# Editing a minibinder against a STAS/SEC14 domain

Our target comes from a STAS/SEC14 domain-containing protein of an Anaerolineales bacterium.

Target sequence: MKLIEGRNGYLYVEYSEPYQFNNLVDMMNEVLVVCETESYQKFLVNISNMTGKVAPMERFELAVKGASLFLYKGKYAVVYRKEEINRFAETVSVNRGLNARIFSDMDEAMKWLGVNKEQ

We begin with a 94-residue helical minibinder: SRRRRRRRRRERRRGRKLTEEEEAEIARANRRNIPRLLEFSSAVTEKILSRVRQIDEEEGEMTEAEVLSEVDKLLKELEASSGSSGALRRRRQQ

The site is mostly helical. One stretch of the target supplies P56, M57, R59, F60, E61, V64 and S68, and another supplies R87, F88, T91 and V92. Every structure and change in binding here comes from computation, not experiment.

Each mutant is built on and compared with the best design so far, the incumbent. Edits always name binder residues.

## R53→W

With R53→W, predicted affinity decreases sharply. In helix 3, the arginine forms a salt bridge with target E61. Tryptophan is bulky and uncharged, and the mutant finds no reliable binding pose, which suggests that the charge pair matters.

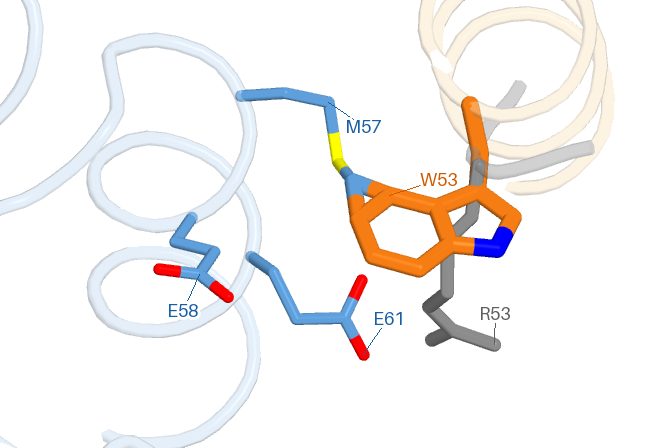
R53→W beside target M57, E58 and E61, with the old side chain gray, the new orange and the target blue. In every panel, a dashed line is a polar contact in that particular model; a bond that most other predictions lack is treated as absent in the text.

## E64→M

E64→M increases predicted affinity and becomes the incumbent. This helix 4 glutamate lies against target P56 and F88, with a salt bridge to R59 and a hydrogen bond to N86. Methionine gives up those polar bonds and packs against P56, R59 and F60, probably a better match for a largely nonpolar patch. Elsewhere, binder L38 gains target S68, while binder L68 loses target F88.

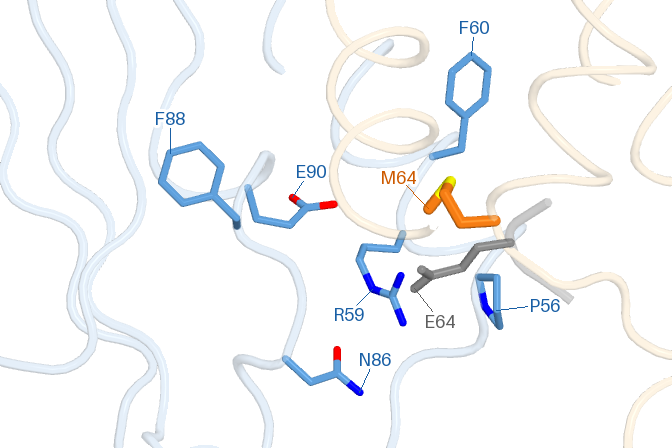
E64→M among target P56, R59, F60, N86 and F88.

## E46→Y

Predicted affinity decreases with E46→Y. The helix 3 glutamate pairs with target K65, whereas tyrosine makes no lasting contact. The lost charge attraction is the likely cost.

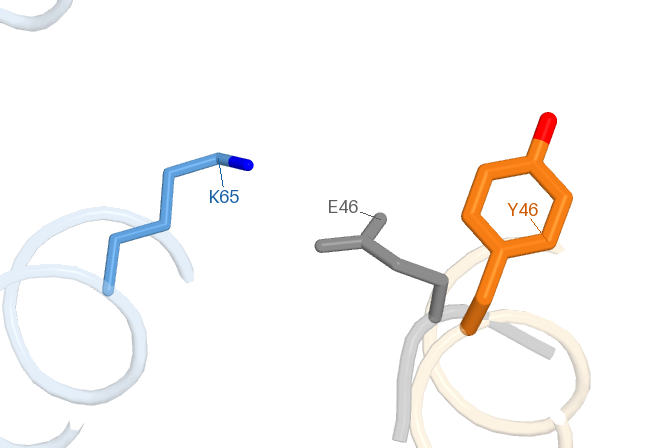
E46→Y near target K65.

## I34→Q

I34→Q brings a large decrease in predicted affinity. From helix 2, isoleucine rests on target F60. A polar amide presumably suits that aromatic surface poorly, and no dependable pose remains.

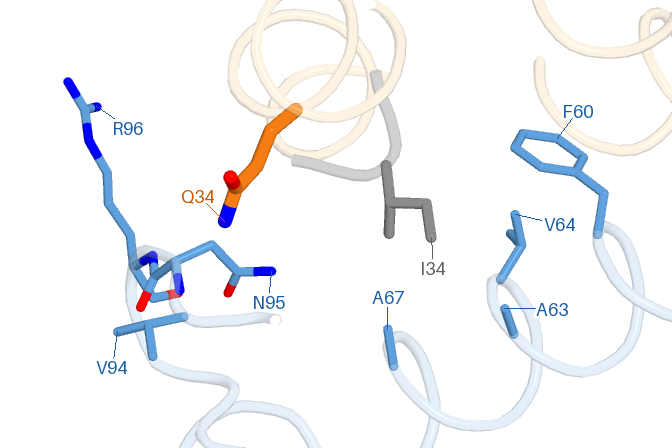
I34→Q overlaid on the incumbent's pose, near target F60, A63 and V64.

## E23→S + A27→Q + R53→T

For E23→S + A27→Q + R53→T, predicted affinity decreases steeply. Neither helix 2 position has a stable contact beforehand, so suspicion falls on losing the bridge to target E61. With the pose now uncertain, we cannot separate the edits.

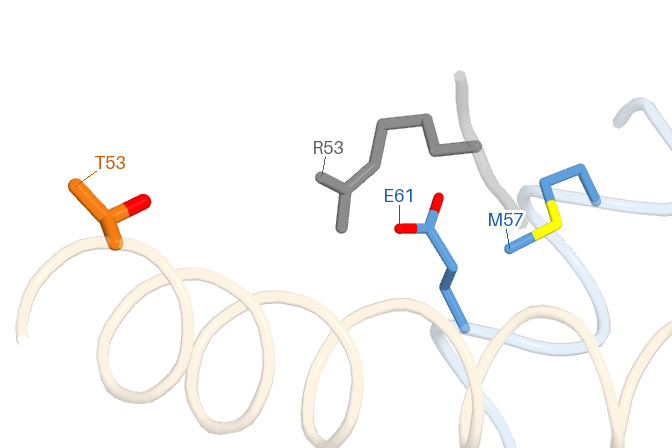
R53→T overlaid on the incumbent's pose, near target M57 and E61.

## M62→T

M62→T decreases predicted affinity greatly. This loop methionine only grazes target P56, so its contacts do not explain why the mutant has no convincing pose. Perhaps the short, branched threonine disturbs the loop before helix 4.

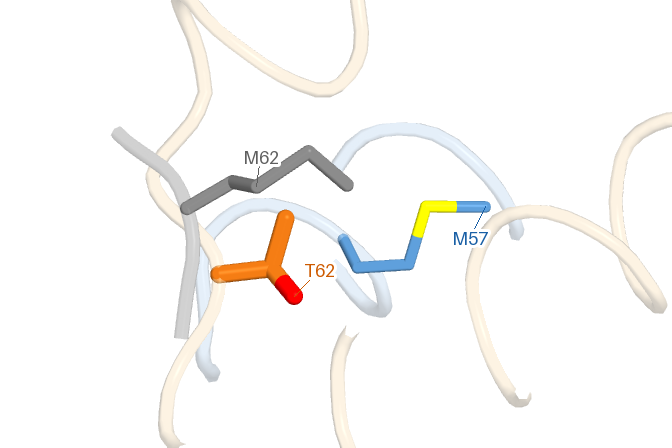
M62→T overlaid on the incumbent's pose, near target M57.

## E23→Y + R31→Q + R53→Q

Under E23→Y + R31→Q + R53→Q, predicted affinity decreases heavily. Binder E23 has no regular partner, and R31 merely brushes target N95. Neutral glutamine at 53 cannot keep the salt bridge, a plausible but unisolated cause of the unsettled pose.

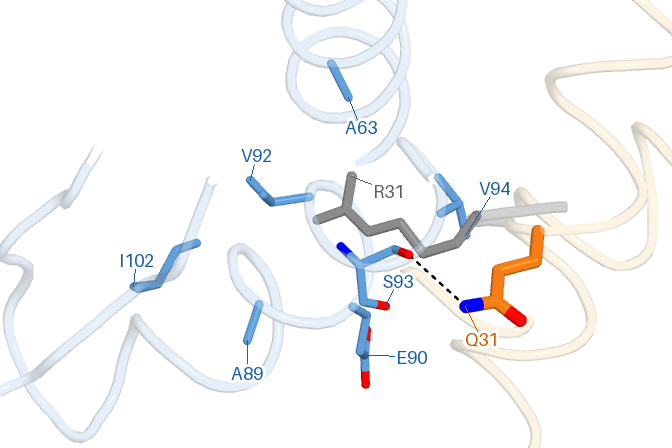
R31→Q with target E90, V92 and V94.

## P35→A + L49→P + L68→W

P35→A + L49→P + L68→W produces a steep decrease in predicted affinity. Binder P35 skims target N95, while both leucines press on target F60. Proline may break helix 3 and tryptophan may crowd the interface, but no trustworthy pose exists to tell us.

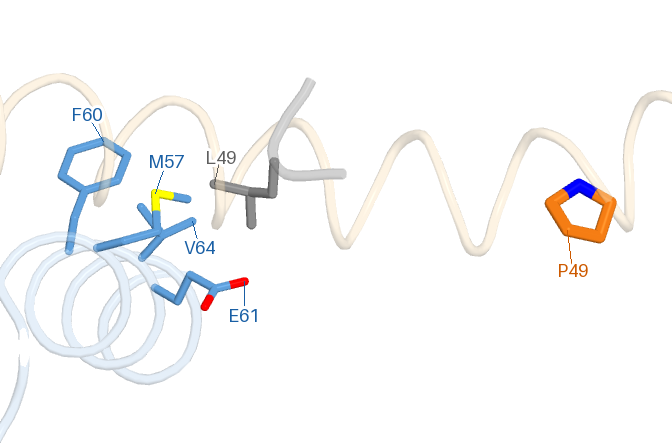
L49→P overlaid on the incumbent's pose, near target M57, F60 and V64.

## N30→A + E61→Q + M62→L

Predicted affinity increases with N30→A + E61→Q + M62→L, and all three edits carry forward. In helix 2, alanine drops asparagine's faint contacts with target F60 and E90. In the loop, Q61 still packs on target P56 and L62 still grazes it. These contacts leave the gain unexplained, though alanine generally favors helices, and leucine keeps position 62 long and nonpolar.

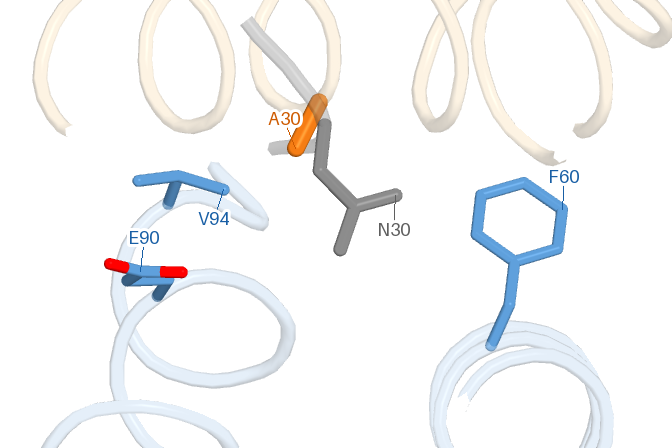
N30→A near target F60, E90 and V94.

## A27→G + L38→G + V52→L

A27→G + L38→G + V52→L decreases predicted affinity by a wide margin. Binder A27 has no firm contact, but L38 lies on target A67 and S68, and V52 on target M57. Glycines strip away packing and may loosen helix 2, while leucine adds bulk. Any of this could explain the unresolved pose.

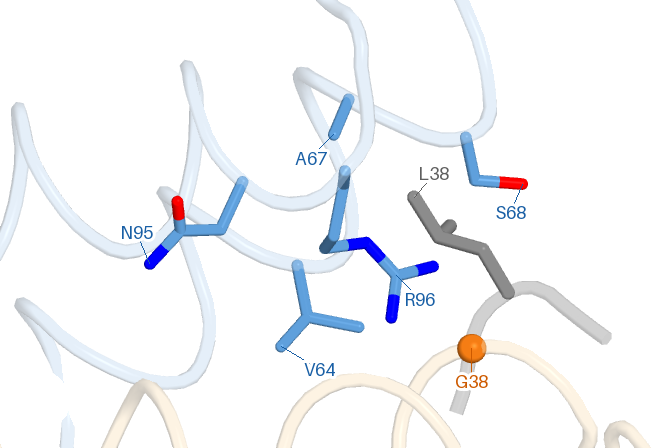
L38→G near target V64, A67 and S68.

## R31→L + V52→L + L68→F

With R31→L + V52→L + L68→F, the decrease in predicted affinity is large. Binder R31 hardly reaches target V94, while V52 and L68 sit against target M57 and F60, respectively. Enlarging those side chains may overfill the interface, although the pose is too uncertain to check.

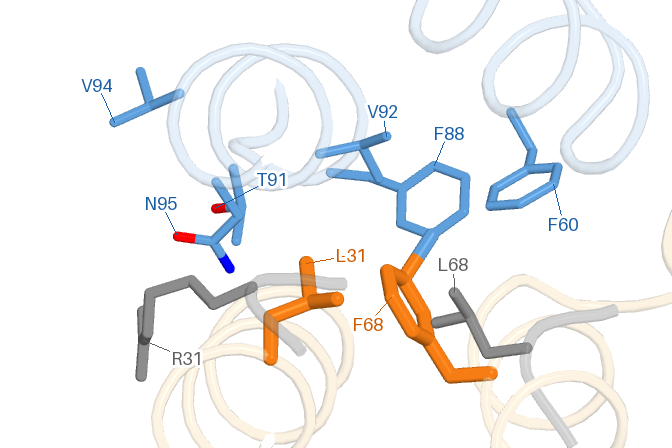
R31→L and L68→F with target F60, F88, T91 and V94.

## L62→G + M64→F + V71→K

Predicted affinity decreases drastically for L62→G + M64→F + V71→K. The loop loses the leucine near target P56, a rigid ring replaces the methionine on target P56, R59 and F60, and a charge replaces the valine on F60. Each could contribute to the lack of a credible pose.

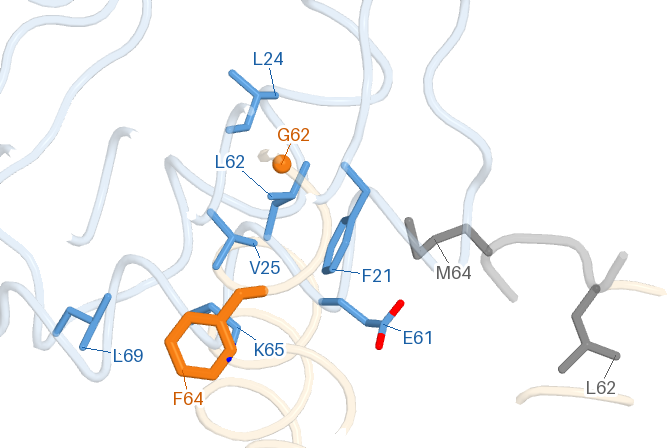
M64→F and L62→G overlaid on the incumbent's pose, with target F21, E61 and K65.

## E46→K + D56→P + L62→D

E46→K + D56→P + L62→D causes a major decrease in predicted affinity, leaving no clear pose. Lysine could repel target K65, which E46 now touches only lightly. Proline may distort helix 3 where D56 meets target M57, and aspartate puts a charge in the loop near target P56.

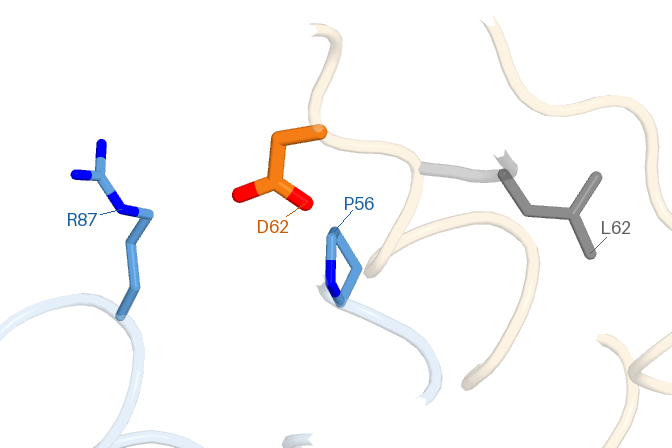
L62→D overlaid on the incumbent's pose, near target P56 and R87.

## A30→P + L37→F + R53→E

For A30→P + L37→F + R53→E, predicted affinity decreases severely, and the pose is undetermined. Binder A30 has no consistent contact, but proline may kink its helix. Phenylalanine enlarges a side chain lying on target F60 and V64, and glutamate reverses the charge facing target E61. All are plausible liabilities.

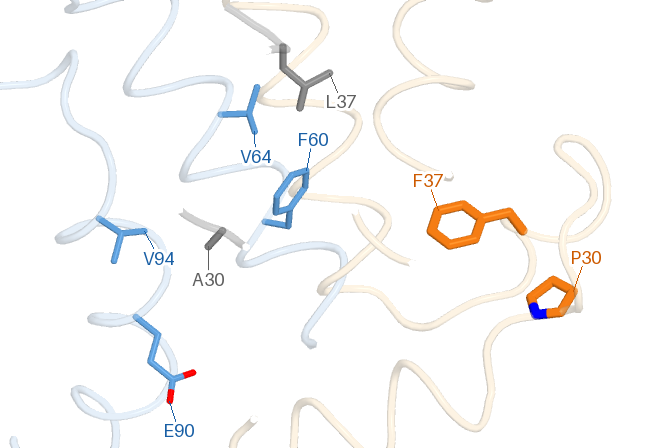
L37→F and A30→P overlaid on the incumbent's pose, near target F60, V64, E90 and V94.

## A27→G + R31→K + L38→N

A27→G + R31→K + L38→N decreases predicted affinity. Glycine newly brushes target V94, and lysine packs against it more than arginine does. Asparagine, however, only skims target V64, A67 and S68, where leucine rests firmly on the latter pair. That weaker packing, or a more flexible helix, may outweigh the gains.

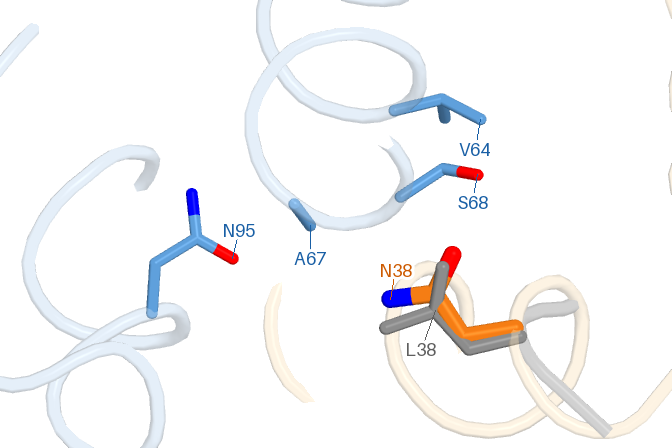
L38→N near target V64, A67 and S68.

## E11→R + A24→E + D56→N

E11→R + A24→E + D56→N increases predicted affinity, giving a new incumbent. Position 11, in helix 1, stays clear of the target, and N56 preserves aspartate's contact with target M57. In helix 2, E24 makes a salt bridge to target R87 where alanine had no stable partner. Binder E23 also settles against R87, and binder V67 gains target P56. The new bridge is an appealing explanation, but it is never tested alone.

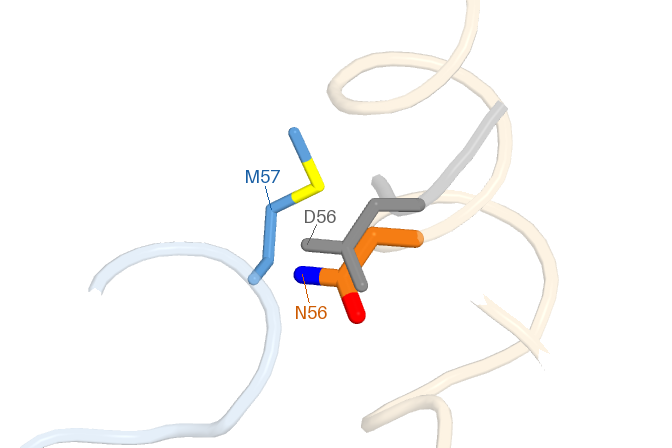
D56→N beside target M57.

## R53→Y + T63→P + L68→F

Predicted affinity decreases strongly with R53→Y + T63→P + L68→F, and no secure pose emerges. Tyrosine forfeits the bridge to target E61, proline stiffens a loop position that grazes target P56, and phenylalanine adds bulk against target F60. The result fits a need for R53 without isolating it.

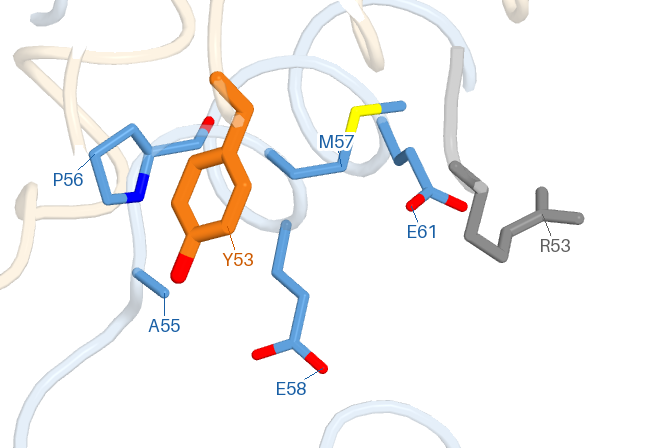
R53→Y overlaid on the incumbent's pose, near target M57, E58 and E61.

## M64→L

M64→L decreases predicted affinity. In the incumbent, methionine spans target P56, F60 and F88, but leucine keeps only F88. Binder L37 gains target V64, yet the E24 bridge to target R87 and the V67 contact with target P56 disappear. Methionine's flexible, unbranched reach seems to matter beyond being nonpolar.

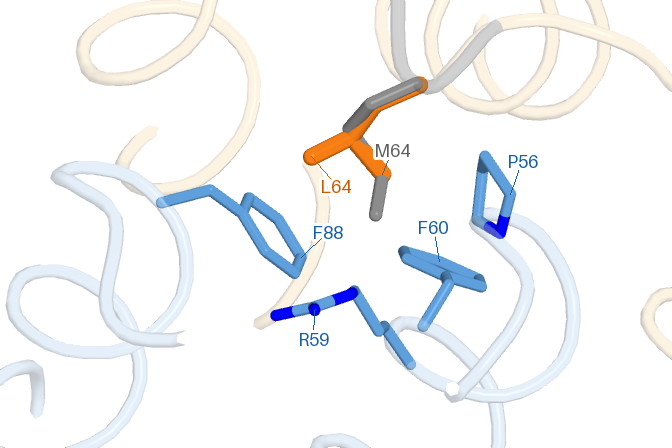
M64→L among target P56, R59, F60 and F88.

## What this target wants

The best design carries E11→R + A24→E + N30→A + D56→N + E61→Q + M62→L + E64→M. Its modelled interface is confident, and its predicted affinity is far above the start's.

Final sequence: SRRRRRRRRRRRRRGRKLTEEEEEEIARAARRNIPRLLEFSSAVTEKILSRVRQINEEEGQLTMAEVLSEVDKLLKELEASSGSSGALRRRRQQ

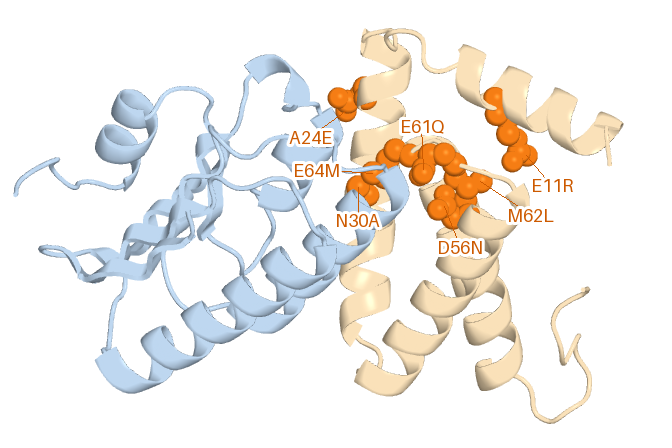
The final complex, with the target pale blue, the binder pale orange and side chains that differ from the start as orange spheres.

The predictions favor aliphatic side chains around target F60, supplied by binder I34, L37, L49, M64, V67, L68 and V71. Methionine is the preferred residue among those tried at 64. Binder V52 and N56 cover target M57, Q61 meets target P56, and L38 meets target S68.

Around that core, they favor complementary charges: binder R53 for target E61, E46 near target K65 and, less certainly, E24 for target R87. Loop position 62 appears to prefer methionine or leucine.

They argue against replacing R53, making position 34 polar or putting threonine at 62. On the weaker evidence of combined edits, they also discourage prolines and glycines in the interface helices, and larger aromatic side chains against target F60.